The target is a polyketide cyclase/dehydrase and lipid transport protein from Propionibacteriaceae; the chain shown may be one domain of it. Proteins of this family typically hold greasy small molecules in an internal cavity.

Target sequence: MYRLSVDVWSPASPEQIWDVLLDWRGQHRWIPFTSVEVVEGTGYDVGDRVLAVSRPGPGRRQRGLVDRMRLTRVIPGHLLEVEHLGPQFRGRGEFKLVVAEGPSCTGTTIRCTEDVTGPLLVVRAAALAGPVVRPLLARSLRTLSEVALRSSTPGAAGRAS

The site is a patch built from helix residues (Glu15, Gln16, Trp18, Asp19, Leu22, Ser151, Ser152), strand residues (Val38, Asp48) and loops (Asp23 to Arg25, Gly41, Thr42, Tyr44, Asp45, Pro76, Gly77, Gly158, Ala160, Ser161). It mixes acidic side chains with greasy and aromatic ones.

The binder is a nanobody, a single antibody domain that usually grips with three loops: CDR1, CDR2 and CDR3. Numbering runs sequentially along each chain, not by an antibody scheme.

Starting binder sequence: QVQLVESGGGLVQAGGSLRLSCAASGRTNGLGIMGWFRQAPGKEREIVGAIKGFAGITYYADSVRGRVTISRDYAQNTVYLQMNSLKPEDTAVYYCAALYYRSGANFDDLSNANYWGQGTQVTVSS

Modelled complex:
């Protein structure tokens, strides 16, 4: 098993981040080159399934990286846990949201943990990619924070309360 | 399946206040937008206001803005409509509505909501 864990602090509240995190079809706003679809259930309950396909790189010729996931824990505003069912990614993913003081205000620490399992060569390859993947994931989590802050602005057809 | 049950309606004098409650039961996880509509006799049903997301972003119709507040208690699966400075024209049947979250959904989508309550009568006397 190889574990990758990244923490990013956000001035957004856990609730603001949660709304963006569970907006599966909107995940492209903070994970580049990735589309996500809820393929079983609502995407909010344990046992529901989501499908992510990532196509990093130029053009549309590149085959996508497929990540099939099943929700295994859902604690609103605090914890999202998934099982990665393959074919390319097997293991466990977790987002944990913890209220935390930051430089300017009380905000949220966003912890993303990915456990990669499988054959030794796959685990070793994941470990070798870790130094490149970690800063990319940190950037994605910072973008998640930005999206969460923008999404707290009153909506399209409505007026601010 | 989700069931919505409104309560708190009744008769109140103009200038008074009233708090409506909408209790949701059943499969309530993922109810992303909830809100209130009203229908006066002989009129079309109109939105009063709504609340979206766990962060609680709100919308209010112009006819009630400044006089109402919507809040949501996720632990009790209940949405509240606090109405102040009530006017006779606020007399209507008030309906709770709820919509499961989906990407791109917003307050306009609530008029086609999946789930509706039976309604609670609010009567504002002169």
């Amino acid at each position: 098993m190889y574990r990758l864990s990244v923490d990013v602090w956000s001035p957004a509240s856990p609730e603001q981040i949660w709304d963006v995190l569970l907006d599966w079809r909107g995940q492209h706003r903070w994970i580049p080159f990735t589309s996500v679809e809820v393929v079983e259930g609502t995407g909010y309950d344990v046992g529901d399934r989501v499908l992510a396909v990532s196509r990093p790189g130029p053009g549309r010729r590149q085959r996508g990286l497929v990540d099939r996931m099943r929700l295994t824990r859902v604690i609103p505003g605090h914890l999202l846990e998934v099982e990665h069912l393959g074919p390319q990614f097997r293991g466990r993913g977790e987002f944990k949201l913890v209220v935390a003081e930051g430089p300017s205000c009380t905000g949220t620490t966003i912890r993303c943990t990915e456990d990669v399992t499988g054959p030794l060569l796959v685990v070793r390859a994941a470990a070798l990619a870790g130094p490149v993947v970690r800063p990319l994931l940190a950037r994605s989590l910072r973008t998640l924070s930005e999206v969460a802050l923008r999404s707290s602005t009153p909506g399209a057809a409505g007026r601010a309360s | 399946q989700v069931q919505l049950v409104e309560s708190g309606g009744g008769l109140v004098q103009a200038g008074g206040s009233l708090r409506l409650s909408c209790a949701a039961s059943g499969r309530t996880n993922g109810l992303g937008i909830m809100g209130w509509f009203r229908q006066a006799p002989g009129k079309e049903r109109e939105i009063v206001g709504a609340i979206k997301g766990f962060a609680g972003i709100t919308y209010y119709a112009d006819s009630v803005r400044g006089r109402v507040t919507i809040s949501r208690d996720y632990a009790q699966n209940t949405v509240y409509l606090q109405m102040n400075s009530l006017k006779p024209e606020d007399t209507a049947v008030y309906y709770c509505a709820a919509l499961y979250y989906r990407s791109g959904a917003n307050f306009d989508d609530l008029s086609n909501a999946n789930y509706w309550g039976q309604g609670t009568q609010v009567t504002v006397s002169s």

Structures and outcomes alike are computed here; none is measured. Each variant is compared with the parent, the best design so far.

## N29F with Y59R

Do N29F and Y59R together make this nanobody a weaker predicted binder of the target?

Prediction: Yes, weaker, so the parent stays. Asn29 sits in CDR1 and Tyr59 in CDR2. Neither the starting design nor this variant has a reliably modelled pose, so no contacts explain the drop, and the two swaps cannot be told apart.

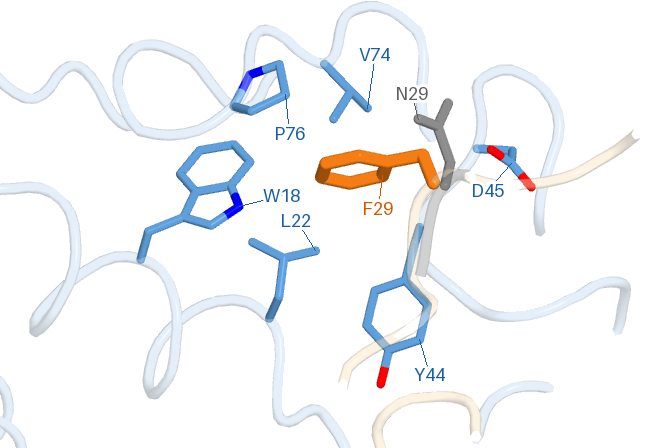
Close-up of N29F, old side chain gray and new one orange, with the target's Trp18, Leu22, Tyr44, Asp45, Val74 and Pro76 in blue. Only one of the repeated predictions is pictured each time, with dashes for its possible hydrogen bonds; the text goes by what most predictions agree on, which may be fewer bonds.

## G30M

Judge the G30M variant: does predicted binding to the target drop?

Prediction: Yes, it drops, and the parent stays. In CDR1, this swap gives a bare glycine a long, greasy side chain. The pose is unreliable before and after, so the cause stays open; the added bulk may be unwelcome in this loop.

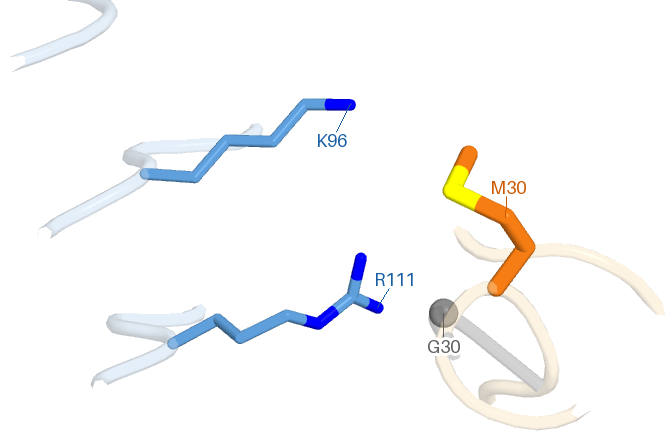
Close-up of G30M, the old binder laid onto the new pose, with the target's Lys96 and Arg111.

## I57N

What is the expected affinity change for the I57N variant?

Prediction: None to speak of, and the parent stays. The swap trades a greasy CDR2 side chain for a polar one. With no dependable pose for either design, the contacts cannot say why this makes so little difference.

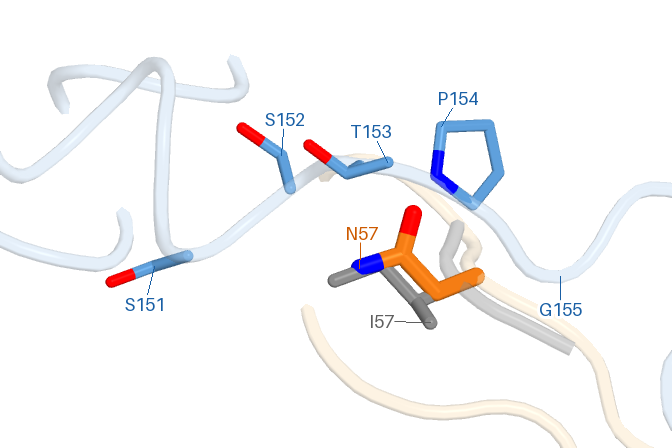
Close-up of I57N, with the target's Ser151, Ser152, Thr153, Pro154 and Gly155.

## F54L with A105F

I am working through a panel of designs and would really appreciate your view: do F54L and A105F together make the nanobody stick better to the target, as modelled?

Prediction: Yes, binding improves by a large margin, and both swaps carry forward into a new parent. A trustworthy pose now appears. In CDR2, Leu54 nestles against the target's Glu15, Trp18 and Pro76, while its backbone hydrogen-bonds to Asp19. In CDR3, Phe105 has no steady contact with the target in this pose. Leucine's compact, greasy side chain plausibly suits Trp18 and Pro76, but the pair does not show which swap matters more.

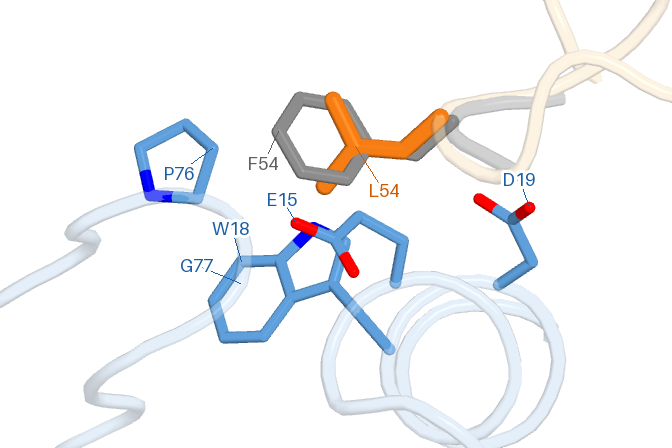
Close-up of F54L, with the target's Glu15, Trp18, Asp19, Pro76 and Gly77.

## G53P with F107Y

Does pairing G53P with F107Y confer improved predicted recognition of the target?

Prediction: No, recognition worsens greatly, and the parent stays. In the parent, CDR2's Gly53 only grazes the target's Asp19, while CDR3's Phe107 rests on Ala157. The variant has no dependable pose to show what replaces these contacts. Proline is rigid and tyrosine adds a polar hydroxyl; either could be at fault.

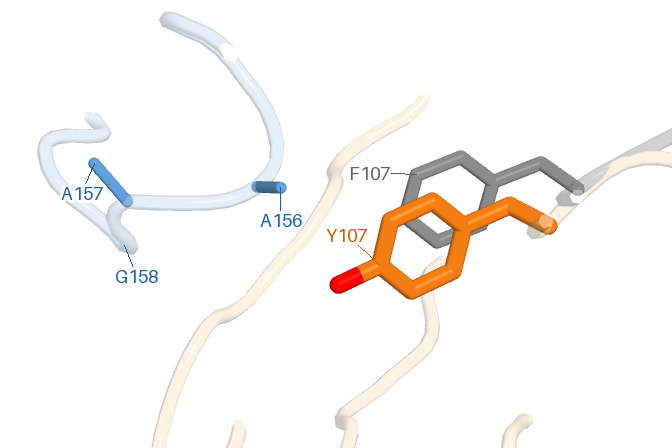
Close-up of F107Y, with the target's Ala156, Ala157 and Gly158.

## Y59K

Does Y59K make this nanobody a weaker predicted binder of the target?

Prediction: No, binding is essentially unchanged, and the parent stays. Tyr59, in CDR2, makes only a marginal contact with the target's Ala160, and Lys59 makes no lasting one. Losing so slight a touch probably costs little.

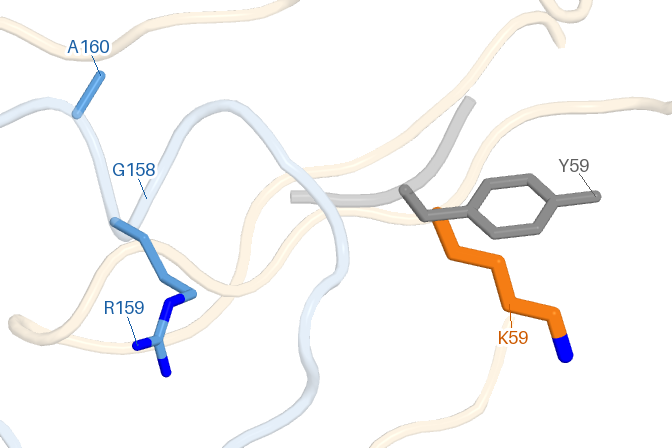
Close-up of Y59K, with the target's Gly158, Arg159 and Ala160.

## L54S with F107L

Judge the variant carrying L54S and F107L: does predicted binding to the target drop?

Prediction: Yes, it drops sharply, and the parent stays. Before the swaps, Leu54 covers the target's Glu15, Trp18 and Pro76, and Phe107 leans on Ala157. Afterwards the pose is no longer reliable. Serine is small and polar, a likely poor match for Trp18 and Pro76, though F107L may share the blame.

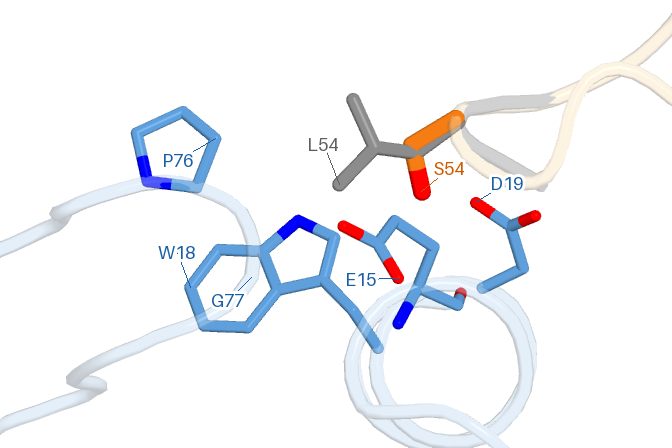
Close-up of L54S, the variant laid onto the earlier design's pose, with the target's Glu15, Trp18, Asp19, Pro76 and Gly77.

## S103R

What is the expected affinity change for the S103R variant?

Prediction: A large decrease, and the parent stays. Ser103, in CDR3, hydrogen-bonds to the target's Asp23 and to the backbone of Gly26, and also touches Arg25. No dependable pose survives the swap. Arginine is much larger than serine and brings a positive charge close to Arg25, which probably repels it.

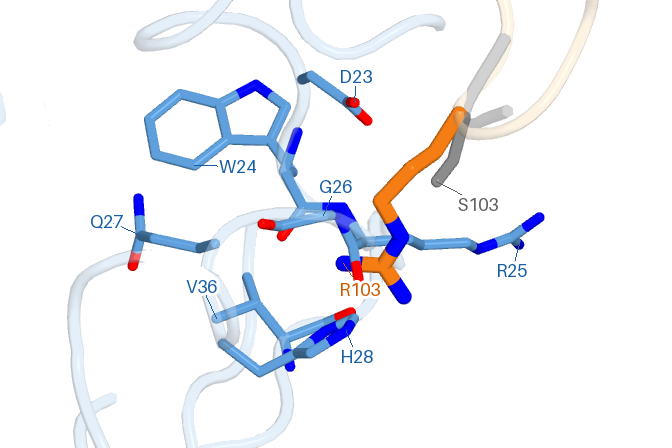
Close-up of S103R, the variant laid onto the earlier design's pose, with the target's Asp23, Trp24, Arg25, Gly26, Gln27, His28 and Val36.

## L54F with I57T

I am working through a panel of designs and would really appreciate your view: do L54F and I57T together make the nanobody stick better to the target, as modelled?

Prediction: No, they make binding much worse, and the parent stays. Leu54 gives up its place against the target's Glu15, Trp18 and Pro76, and Ile57 its contact with Ser152, for a variant whose pose cannot be trusted. Phenylalanine is greasy but bulkier than leucine, so size may matter at position 54; I57T could also contribute.

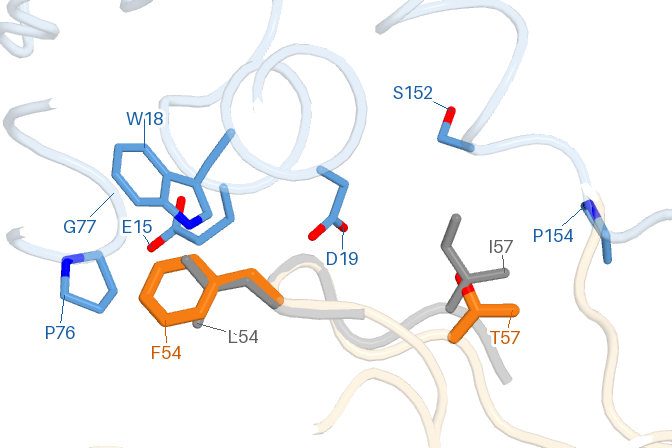
Close-up of L54F and I57T, with the target's Glu15, Trp18, Asp19, Pro76, Gly77, Ser152 and Pro154.

## N29S with A55Y

Does pairing N29S with A55Y confer improved predicted recognition of the target?

Prediction: No, recognition worsens greatly, and the parent stays. In the parent, Asn29 hydrogen-bonds to the target's Asp45. Ala55, in CDR2, sits against Glu15 and Gln16, and its backbone hydrogen-bonds to Asp19. The variant's pose is unreliable. Tyrosine is far bulkier than alanine and may not fit, but this pair alone cannot settle which swap does the harm.

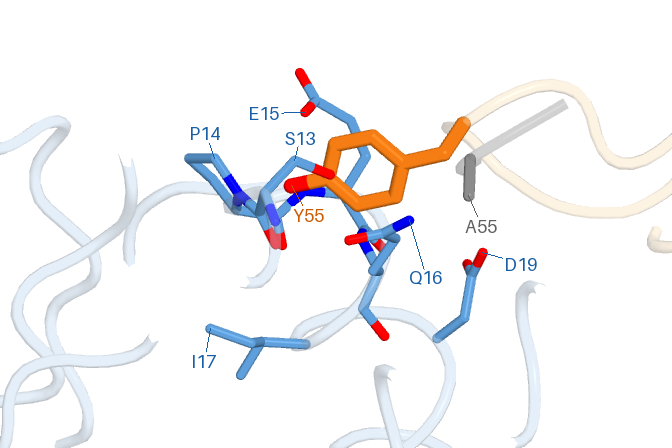
Close-up of A55Y, the variant laid onto the earlier design's pose, with the target's Ser13, Pro14, Glu15, Gln16, Ile17 and Asp19.

## A55S

Does A55S make this nanobody a weaker predicted binder of the target?

Prediction: Yes, much weaker, and the parent stays. This swap stands alone, so the loss belongs to position 55, where alanine lies against the target's Glu15 and Gln16. Serine adds just one hydroxyl, yet the confident pose disappears. That small gain in size and polarity is the likely problem.

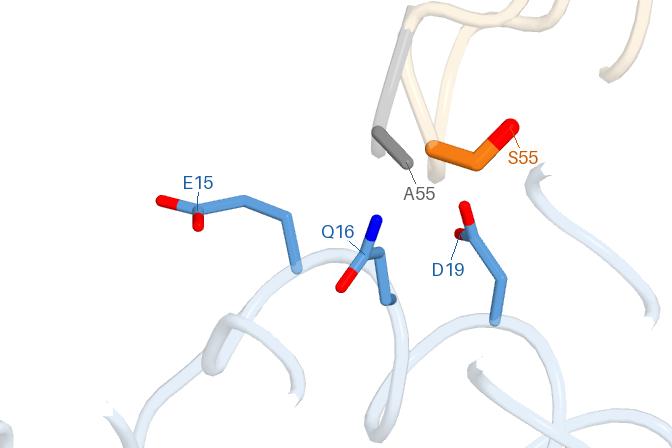
Close-up of A55S, the variant laid onto the earlier design's pose, with the target's Glu15, Gln16 and Asp19.

## L54V

Judge the L54V variant: does predicted binding to the target drop?

Prediction: Yes, it drops sharply, and the parent stays. Leu54 fills the space beside the target's Glu15, Trp18 and Pro76; with Val54, no reliable pose remains. Valine is just as greasy in kind but shorter, so it probably reaches these residues less well.

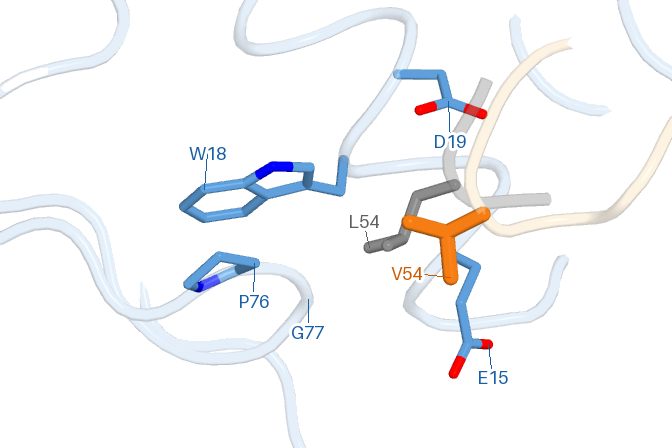
Close-up of L54V, the variant laid onto the earlier design's pose, with the target's Glu15, Trp18, Asp19, Pro76 and Gly77.

## N29Y with G53T

What is the expected affinity change for the variant with N29Y and G53T?

Prediction: A large decrease, and the parent stays. Asn29's hydrogen bond to the target's Asp45 and Gly53's faint contact with Asp19 have no dependable replacement. Both swaps add bulk, which may crowd the interface, but their effects cannot be separated.

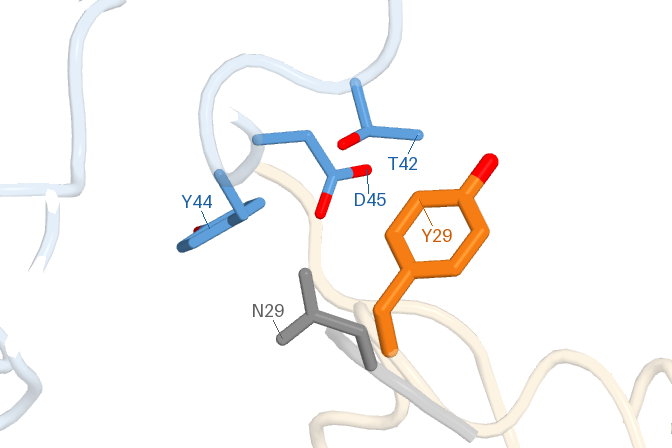
Close-up of N29Y, the variant laid onto the earlier design's pose, with the target's Thr42, Tyr44 and Asp45.

## N29S

I am working through a panel of designs and would really appreciate your view: does N29S make the nanobody stick better to the target, as modelled?

Prediction: Yes, it improves binding by a large margin, and Ser29 carries forward in a new parent. Ser29 keeps the hydrogen bond to the target's Asp45. Elsewhere, the binder's Arg27 gains a salt bridge with Asp48, Tyr101 a hydrogen bond to Asp19, and Arg102 a contact with Val38. Tyr101 leaves Asp23, and Ser103 no longer lies against Arg25. The smaller serine perhaps lets the loops settle closer.

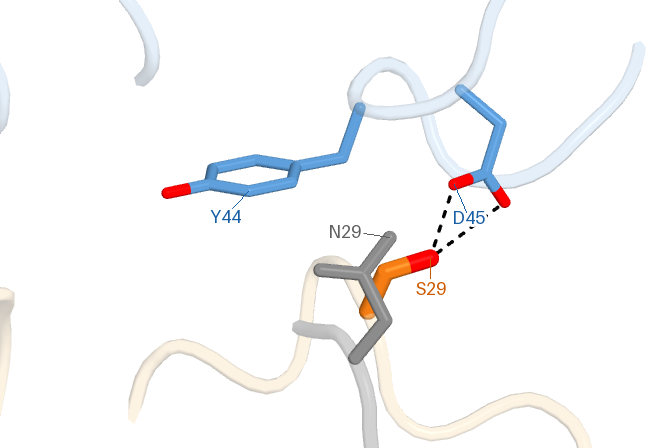
Close-up of N29S, with the target's Tyr44 and Asp45.

## F105L

Does F105L confer improved predicted recognition of the target?

Prediction: No, recognition worsens greatly, and the parent stays. In this parent Phe105 does touch the target, lying against Asp19 and Asp23. Leu105 merely brushes Ala157, and the whole pose shifts: Arg27 loses its salt bridge with Asp48, Tyr100 leaves Thr42 and Tyr101 leaves Leu22. Ser103 regains Arg25, evidently too little to compensate. Leucine lacks phenylalanine's broad ring, a likely reason for the loss.

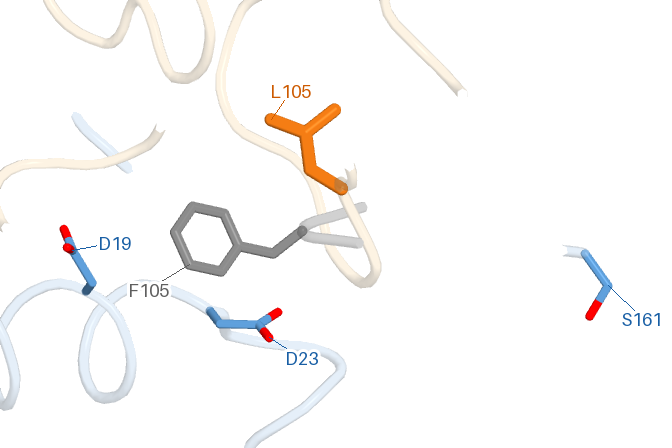
Close-up of F105L, with the target's Asp19, Asp23 and Ser161.

## R102Y with F105V

Do R102Y and F105V together make this nanobody a weaker predicted binder of the target?

Prediction: Yes, much weaker, and the parent stays. Arg102 touches the target's Val38 and Thr42 and hydrogen-bonds to the backbone of Gly41; Tyr102 just skims Asp23 and Arg25. Val105 holds no steady contact. Tyr101 also loses its hydrogen bond to Asp19 and its contact with Leu22. Valine is small and has no ring, which probably hurts, but the share owed to R102Y is unknown.

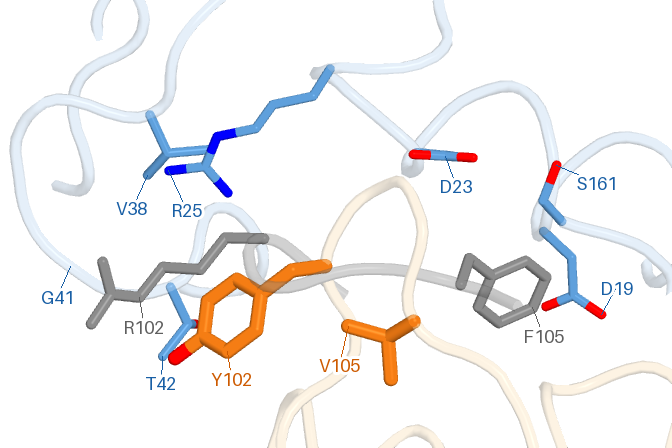
Close-up of R102Y and F105V, with the target's Asp19, Asp23, Arg25, Val38, Gly41, Thr42 and Ser161.

## F105Y

Judge the F105Y variant: does predicted binding to the target drop?

Prediction: Yes, it drops sharply, and the parent stays. Tyrosine keeps the ring, yet Tyr105 loses the steady contact with the target's Asp19 and Asp23. Tyr101 comes away from Leu22, and Arg102 from Val38 and the Gly41 backbone. The added hydroxyl, polar and slightly larger, is the probable culprit.

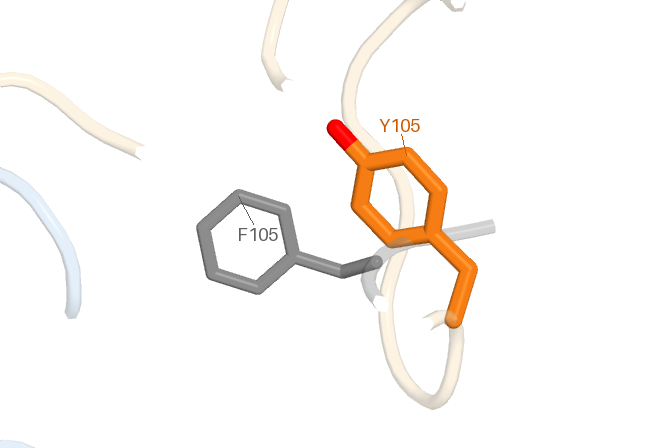
Close-up of F105Y, the old binder laid onto the new pose, with no target residue close enough to be drawn.

## R102G

What is the expected affinity change for the R102G variant?

Prediction: An increase, plain rather than large, and Gly102 carries forward. Arginine's contacts with the target's Val38, Thr42 and Gly41 go, while Gly102 forms a backbone-to-backbone hydrogen bond with Thr42. In CDR2, Tyr59 gains a contact with Gly158. The contacts do not fully explain the gain; removing a bulky side chain may let the loop sit better.

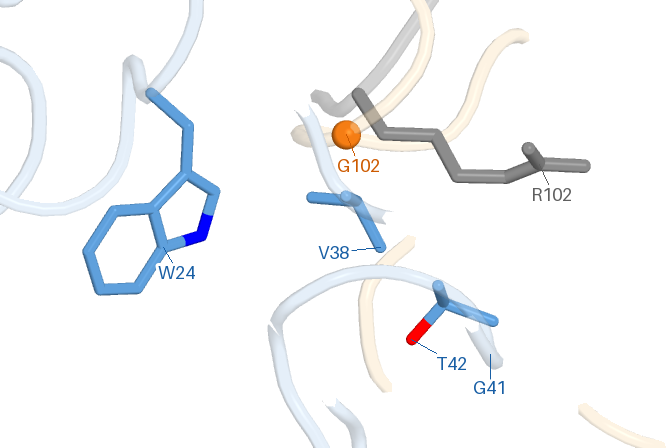
Close-up of R102G, with the target's Trp24, Val38, Gly41 and Thr42.

## What this target wants from a binder

The best design overall is this last variant, carrying N29S, F54L, R102G and A105F. It is predicted to bind far better than the starting design, with a confidently modelled interface.

Final binder sequence: QVQLVESGGGLVQAGGSLRLSCAASGRTSGLGIMGWFRQAPGKEREIVGAIKGLAGITYYADSVRGRVTISRDYAQNTVYLQMNSLKPEDTAVYYCAALYYGSGFNFDDLSNANYWGQGTQVTVSS

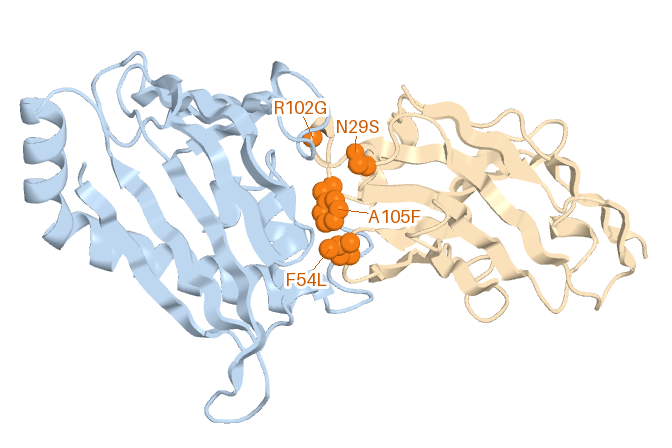
The whole final complex, target pale blue and binder pale orange, with the side chains that differ from the start as orange spheres.

The predictions favor a compact, greasy contact from CDR2. Position 54 wants leucine beside the target's Glu15, Trp18 and Pro76: valine alone fails, and serine and phenylalanine fail in pairs. Position 55 wants alanine, since even serine is costly.

In CDR1, position 29 favors a small polar residue facing Asp45, with serine ahead of asparagine; phenylalanine and tyrosine lose there, though only alongside other swaps. Arg27, never varied, suits the acidic Asp45 and Asp48. Glycine looks preferable to methionine at position 30.

In CDR3, position 105 wants phenylalanine: leucine and tyrosine each fail alone, and valine fails in a pair. Position 103 favors small serine over arginine, and position 102 favors glycine over arginine. Tyr101, also never varied, reaches Asp19, Leu22 and Tyr44.

Position 59 tolerates lysine, at least in an earlier parent. Position 57 is less clear: asparagine is neutral in the starting design, while threonine loses alongside L54F. Swaps at Gly53 and Phe107 appear only in losing pairs, so keeping both is the cautious choice. Above all, the predictions advise against adding bulk or polarity where CDR2 meets Glu15 and Trp18, and against placing positive charge beside Arg25.